Scientist: The target is Endoribonuclease L-PSP: MGDIVDVPGVTTGTSPYPSARRVGDLVFVSGQVSFDDTGHVVGTDVVEQTRHSLTRLDRVLAAAGTTLHDIASATVYLANAGDAPRFNEEWMRWFAAEHRPARATVVADLLDPQLLVEIQAIAVTGRGSTEGKEAE

The starting binder is an antibody Fv: VH: QVQLVESGGGLIQPGGSLRLSCAASGFTFSFYAMSWVRQAPGKGLEWVSVIFLNEDTYYADSVKGRFTISRDNSKNTLYLQMNSLRAEDTAVYYCARFKHARFTLKYWGQGTLVTVSS VL: QSALTQPPSASGSPGQSVTISCTGTSSNIELTNFVSWYQQHPGKAPKLMIYEVSRRRSGVPDRFSGSKSGNTASLTVSGLQAEDEADYYCSSLAGSSTSLVFGGGTKLTVL

The two are predicted to dock like this:
């Protein structure tokens, strides 16, 4: 039986999926996209949307007791293959080389045509870091 | 407890060079981007530079080509190499921890004064 | 080169409310949530007060609040106290995502 995590502005108890699900040491984070807390798309290019998506992912991970540095695996969906170089430039700014997660990156149609990127992650708790969990 | 301590400020003539250091403690240094912010006497804050976790670097236009930000994660130290200094570079230089996810500077050092004068 | 415009000064009496504006563009205010506010007392380093437009840093009193409308972000200090006399700076991203910009600063005087 896993713990359900709902983060205000991301999911509620009536959403079809939680913000994250904690199962033992694993945290499964639902796909994050570039929404503000009211569900409107923010950011007009892939770099801005990657930053906002990772910001939301960071909030969910913090609520689940983890950090971005606990991510072991990520799946990335890009709307446009041509965005991959700019996506990778932003992505690499978020991770030290020794903490980069394993990653699949694929092209997919996203449910809102304004969305350029979606990121789903699996984190492993208990890596000994409480740094980066702070909201600020 | 997070601490950032700048050093290396002082008086230098125009055209000179100076290297600032910022010793960090109380957090895992490699998990954070780091930034320099300056404040000329009696003036506002001016962002100077940032170095990200992958060591990509970015600069304000006013310092591009003259200043170089760098870090040594094994020593928990941030650096600012300042070359071709000008009078308008006179300021207190702050080291600050940058949280990329929030675009915030939560922790600041107390600053080090650089005076560029003949 | 500040792309964020603040009034140079603001004032109020103890117990009143004061609002400080920060006006930018669609790319650095309206279409993003990365607006922050910093307080700086004389001779001290700046202190982060508000992030993501309206979220308070832990330990900041709830009489400090942030908001935005269109291209203008606002810091409101209610129940003004003598220790609130300081310089206040807004900040946001500059360019696409890699740089910061500060507003010019507002000197808040408590009368």
């Amino acid at each position: 039986m896993g713990d359900i995590v709902d983060v205000p502005g991301v999911t509620t108890g009536t959403s079809p999926y939680p913000s994250a699900r904690r199962v033992g040491d694993l945290v499964f984070v639902s796909g994050q996209v570039s929404f503000d807390d009211t569900g409107h798309v923010v950011g007009t290019d892939v770099v801005e949307q990657t930053r906002h998506s990772l910001t939301r992912l960071d909030r969910v991970l913090a609520a689940a007791g983890t950090t971005l540095h606990d991510i072991a695996s990520a799946t990335v969906y890009l709307a446009n293959a041509g965005d991959a170089p700019r996506f990778n430039e932003e992505w690499m700014r978020w991770f030290a080389a020794e903490h980069r997660p394993a990653r699949a990156t694929v092209v997919a149609d996203l449910l809102d045509p304004q969305l350029l990127v979606e990121i789903q992650a699996i984190a492993v708790t208990g890596r000994g870091s409480t740094e980066g969990k702070e909201a600020e | 407890q997070v601490q950032l301590v700048e050093s290396g400020g002082g008086l230098i003539q125009p055209g000179g060079s100076l290297r600032l250091s910022c010793a960090a403690s109380g957090f895992t240094f490699s998990f954070y981007a780091m930034s320099w912010v300056r404040q000329a006497p009696g003036k506002g804050l001016e962002w100077v530079s940032v170095i990200f976790l992958n060591e990509d670097t970015y600069y304000a236009d006013s310092v591009k080509g003259r200043f170089t930000i760098s870090r040594d994660n094994s020593k928990n130290t941030l650096y600012l190499q300042m070359n071709s200094l000008r009078a308008e570079d006179t300021a207190v230089y702050y080291c600050a921890r940058f949280k990329h996810a929030r675009f915030t500077l939560k922790y600041w050092g107390q600053g080090t004064l650089v005076t560029v004068s003949s | 080169q500040s792309a964020l415009t603040q009034p140079p000064s603001a004032s109020g009496s103890p117990g009143q409310s004061v609002t400080i504006s920060c006006t930018g563009t669609s790319s650095n205010i309206e279409l993003t949530n990365f607006v922050s506010w910093y307080q700086q007392h004389p001779g001290k380093a700046p202190k982060l007060m508000i992030y993501e437009v309206s979220r308070r840093r832990s330990g900041v009193p709830d009489r400090f609040s942030g908001s935005k409308s269109g291209n203008t972000a606002s810091l409101t200090v209610s129940g003004l106290q003598a220790e609130d006399e300081a310089d206040y700076y807004c900040s946001s991203l500059a360019g696409s995502s890699t740089s910061l910009v500060f507003g010019g600063g507002t000197k808040l005087t408590v009368l």

Where does it sit?

Colleague: Binder residues carry H: or L: and are numbered sequentially along each chain; target residues have no prefix. CDR-H2 meets M92 to A96, CDR-H3 reaches T55, D58, W94 and the acidic tail around E134, and CDR-H1 touches H69 and H99. The light chain covers R51 and H52. Structures and binding changes alike are computed predictions, not measurements.

Scientist: Tell me whether H:F31Y affects how the binder binds the target.

Colleague: It doesn't appear to, in the prediction. The CDR-H1 ring still rests against H69 and H99, and tyrosine adds hydrogen bonds to H99 and, through its backbone, H69. These bring no clear benefit, so the starting design remains the running best.

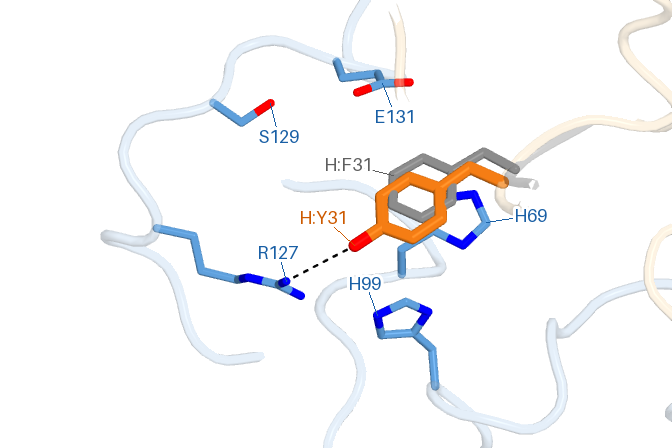
H:F31Y near H69 and H99, with the old side chain gray, the new one orange and target residues blue. These views use one predicted model apiece and draw its polar contacts as dashes; a bond that most other predictions lack is treated as absent in the text.

Scientist: How would you characterise the impact of H:L53H+L:F34W on the bound state?

Colleague: It is predicted to be strongly destabilised. H:L53 in CDR-H2 lies against W94, F95 and A96, and L:F34 in CDR-L1 against R51 and H52. The mutant has no reliable pose. Histidine may be too polar for that hydrophobic patch, or tryptophan too bulky for its spot.

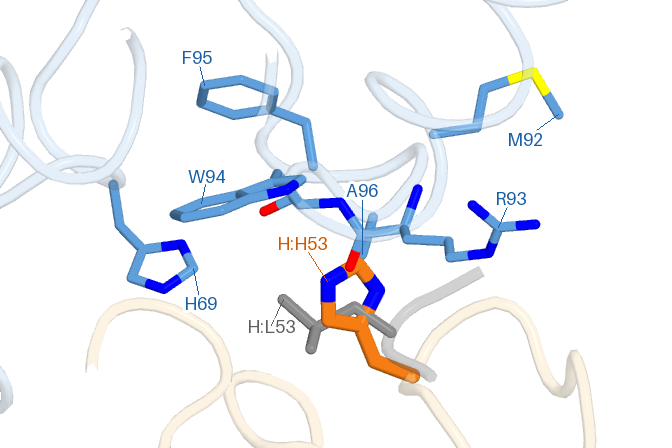
H:L53H beside W94, F95 and A96.

Scientist: Predict the outcome of H:F31H+H:N54I on complex formation.

Colleague: Complex formation is predicted to be heavily disfavoured. Phenylalanine's contacts with H69 and H99 are at stake, as are those of H:N54 in CDR-H2 with M92 and R93. A more polar ring or a branched hydrophobe could disturb them, but the model finds no dependable placement to show which.

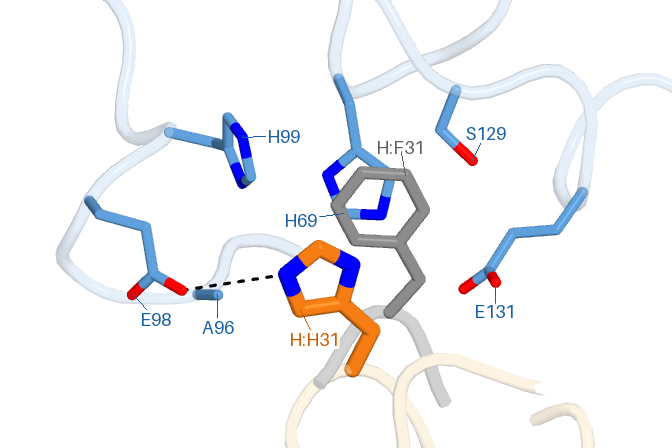
H:F31H with H69, E98 and H99.

Scientist: Does H:S30T affect binding?

Colleague: Predicted binding hardly changes. This CDR-H1 serine only grazes A96 and E98, and threonine grazes those and H99. An extra methyl at the rim probably has little to grip.

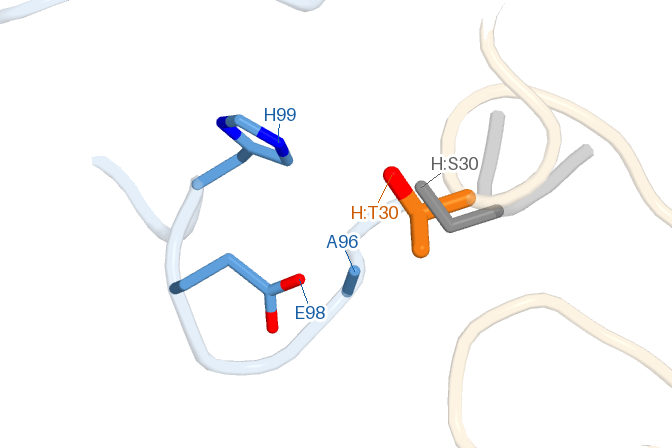
H:S30T near A96, E98 and H99.

Scientist: What does H:N54Q+H:K106R do to the bound state?

Colleague: The model has it severely destabilised. H:N54 sits against M92 and R93, while H:K106 in CDR-H3 forms salt bridges with E134 and E136. Both edits are conservative, yet no trustworthy pose emerges. Both failed mutants containing an edit at position 54 hint that asparagine's compact shape matters, though neither isolates it.

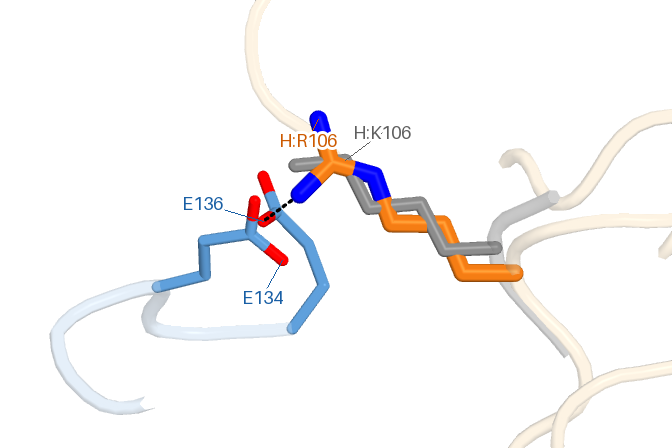
H:K106R beside E134 and E136.

Scientist: Predict how H:S30Y+L:T32N affects complex formation.

Colleague: It is predicted to be essentially unaffected. Tyrosine reaches further than serine, lying against A96 and H99 and hydrogen bonding to H99. In CDR-L1, position 32 swaps a glancing contact with H52 for one with V42. Elsewhere, hydrogen bonds to the G132 backbone disappear, so gains and losses may cancel. The starting design still leads.

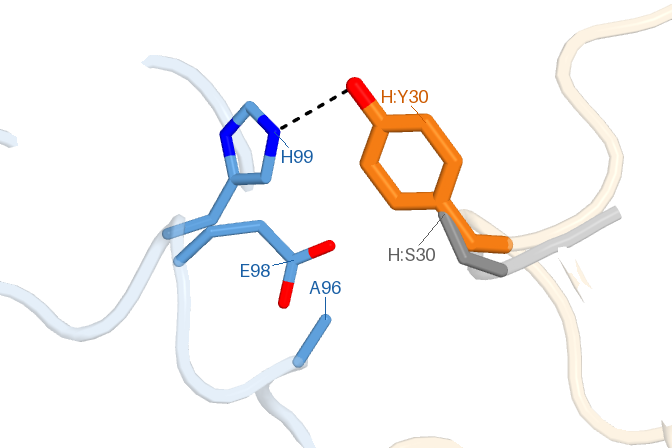
H:S30Y with A96, E98 and H99.

Scientist: Tell me whether H:R102Q+H:K106L affects binding.

Colleague: It seems to: predicted binding improves, and this becomes the running best. In CDR-H3, H:R102 had a salt bridge with D58 and contacts with A135 and E136; glutamine holds nothing steadily. Leucine at 106 gives up lysine's salt bridges and simply rests against E134. Meanwhile H:F103 gains contact with W94, L:N33 with D36, and L:L31 forms a backbone hydrogen bond with G43. Perhaps loosening the hold on the tail lets the binder settle better on the body of the target, though the two edits' shares are unknown.

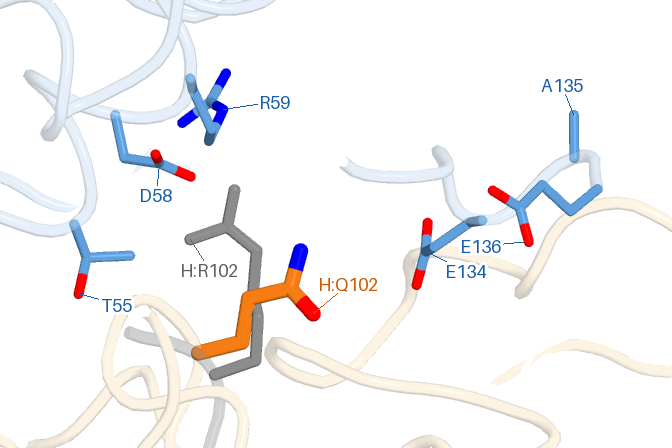
H:R102Q near D58, A135 and E136.

Scientist: How would you characterise the bound state with L:S97W?

Colleague: It is predicted to be greatly destabilised. This CDR-L3 serine hydrogen bonds to R51 through its backbone, and with tryptophan the binder has no convincing placement. The edit is alone, so the effect is its own; a large indole probably cannot fit where the loop runs so close to the helix.

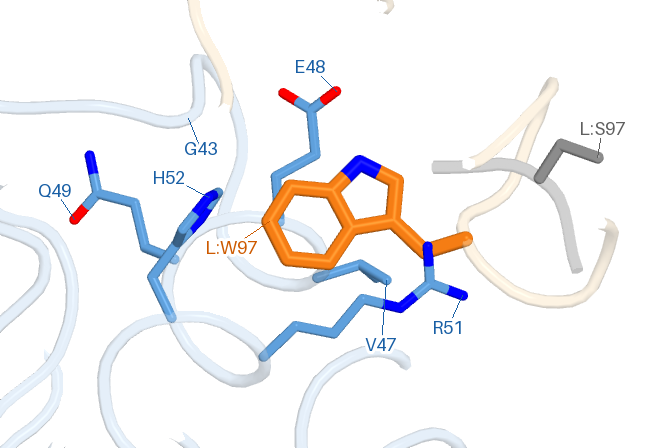
L:S97W overlaid on the earlier design's pose, near E48, R51 and H52.

Scientist: What do you predict for complex formation with H:L53R+L:Y51F?

Colleague: It should be strongly disfavoured, with the pose left uncertain. The framework residue L:Y51 has no stable contact in the running best, whereas H:L53 lies on W94 and F95. I suspect the arginine, since histidine there also accompanied a large drop and both put polar groups on an aromatic patch. Each came with another edit, however.

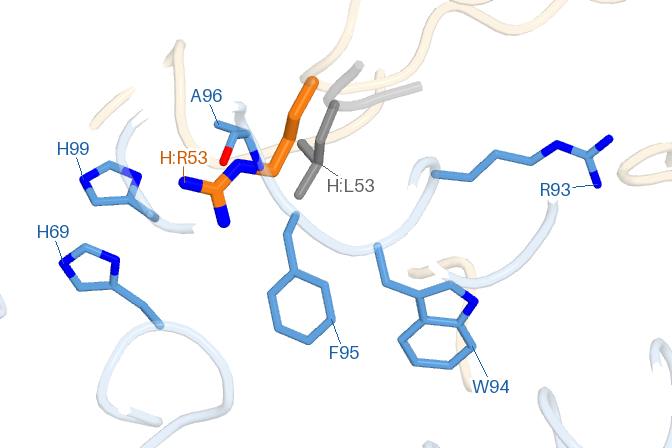
H:L53R overlaid on the earlier design's pose, beside R93, W94 and F95.

Scientist: Does H:Y58F+H:R97D change how the binder binds?

Colleague: It seems to: predicted binding weakens. In CDR-H2, phenylalanine keeps tyrosine's packing against R93 but lacks the hydroxyl for its hydrogen bond. At the base of CDR-H3, H:R97 had a salt bridge with E131, and aspartate makes no lasting contact. L:N33 also loses D36 and H52. Reversing a charge near the acidic tail is a plausible cause, but it isn't tested alone.

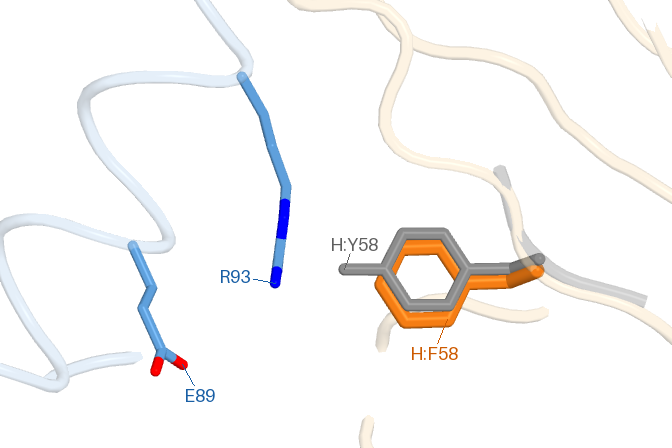
H:Y58F near E89 and R93.

Scientist: And the impact of H:Y58D+H:F98H on the bound state?

Colleague: It is predicted to be greatly stabilised, giving a new running best. Aspartate abandons both of tyrosine's contacts with R93, so that hydrogen bond looks dispensable. Position 98 in CDR-H3 has no consistent target contact before or after. The gains lie elsewhere: H:L53 makes a backbone hydrogen bond with R93, H:D56 packs against R93, and H:H100 reaches L68. H:A101 lets go of T55 and D58, and H:F103 of R51. The loops may be reseating, but the edited residues' own contacts don't explain the improvement.

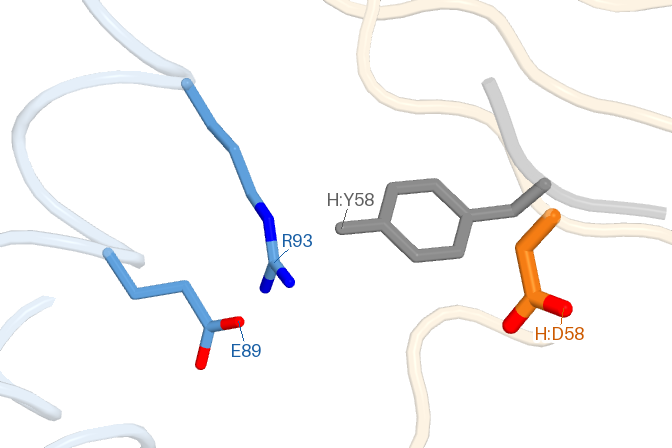
H:Y58D with E89 and R93.

Scientist: Predict the outcome of L:S58F+L:S97P on complex formation.

Colleague: It is predicted to be sharply disfavoured, and no credible pose results. L:S58 in CDR-L2 only brushes E134 to E136, while L:S97 has that backbone hydrogen bond to R51. Proline restricts the backbone and lacks an amide hydrogen, so it could distort CDR-L3. That fits tryptophan's result there, although the phenylalanine may contribute.

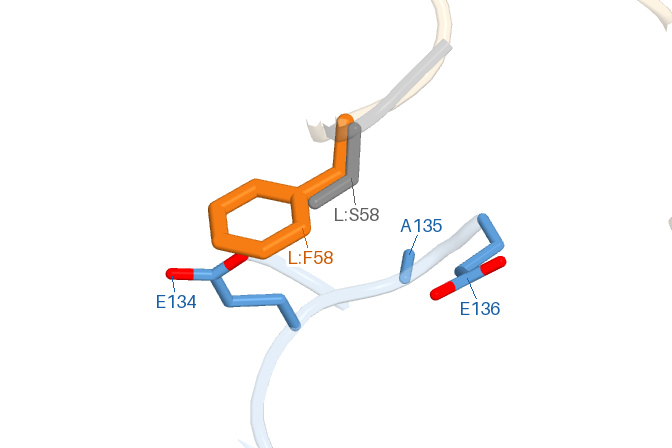
L:S58F overlaid on the earlier design's pose, near E134, A135 and E136.

Scientist: Tell me whether H:D56Y+H:A101V affects binding.

Colleague: It seems to: binding is modelled as weaker. Tyrosine in CDR-H2 still lies against R93 but forfeits aspartate's salt bridge, while removing a negative charge near E89. Valine in CDR-H3 keeps alanine's contact with W94 and adds R93. H:F31 loses its backbone hydrogen bond to H69. The lost salt bridge may outweigh the added packing, or valine may crowd the site.

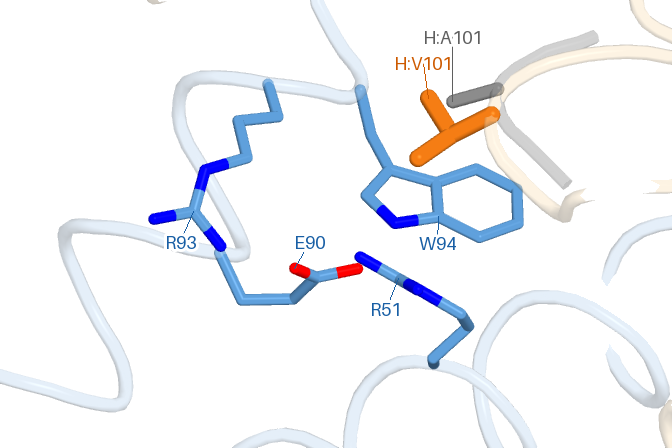
H:A101V beside R93 and W94.

Scientist: How would you characterise the impact of L:G95Q on the bound state?

Colleague: It is predicted to be stabilised, and the mutant becomes the running best. Glycine in CDR-L3 only skims E48 and R51. Glutamine packs against G43 and E48 and hydrogen bonds to both the backbone and side chain of T44. Nearby, L:T32 gains a hydrogen bond to E48 and L:N33 a contact with V42. This single edit probably works because a long, neutral amide can reach that loop and satisfy its polar groups.

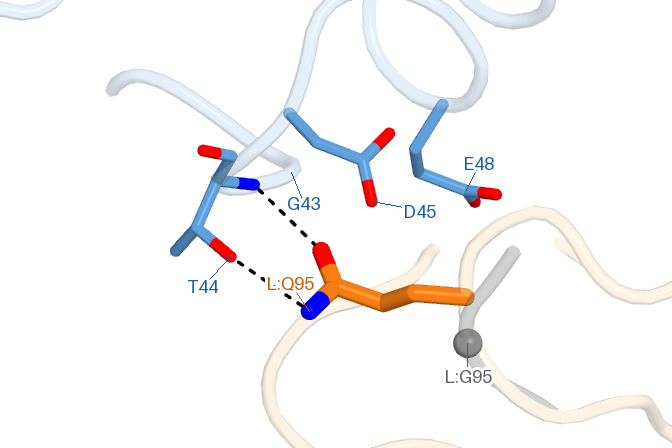
L:G95Q with G43, T44, D45 and E48.

Scientist: Which design is best overall?

Colleague: That one, carrying H:Y58D+H:F98H+H:R102Q+H:K106L+L:G95Q. Its modelled interface is confident, and it is predicted to bind far better than the start: VH: QVQLVESGGGLIQPGGSLRLSCAASGFTFSFYAMSWVRQAPGKGLEWVSVIFLNEDTDYADSVKGRFTISRDNSKNTLYLQMNSLRAEDTAVYYCARHKHAQFTLLYWGQGTLVTVSS VL: QSALTQPPSASGSPGQSVTISCTGTSSNIELTNFVSWYQQHPGKAPKLMIYEVSRRRSGVPDRFSGSKSGNTASLTVSGLQAEDEADYYCSSLAQSSTSLVFGGGTKLTVL

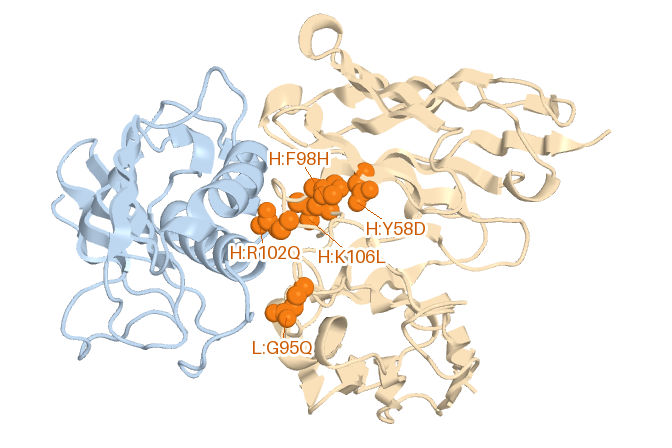
The final complex, with the target pale blue, the binder pale orange and side chains that differ from the start as orange spheres.

Scientist: So what does this target want from a binder?

Colleague: The predictions favour a close fit around R93, W94 and F95: hydrophobic H:L53, compact H:N54, acidic H:D56 and small H:A101, although the edits there all came in pairs. H:K99 and H:H100 supply polar partners for D58. Phenylalanine or tyrosine at H:31 suits H69 and H99, while H:30 tolerates change without benefit.

On the light chain, they favour L:F34 against R51 and H52, a small serine at L:97, and glutamine at L:95 reaching T44. Salt bridges from H:102 and H:106 appear expendable, as does the ring at H:58.

They argue most directly against bulk at L:97 and, more tentatively, against proline there, polar side chains at H:53, replacing H:N54, removing the charge of H:D56 or reversing that of H:R97.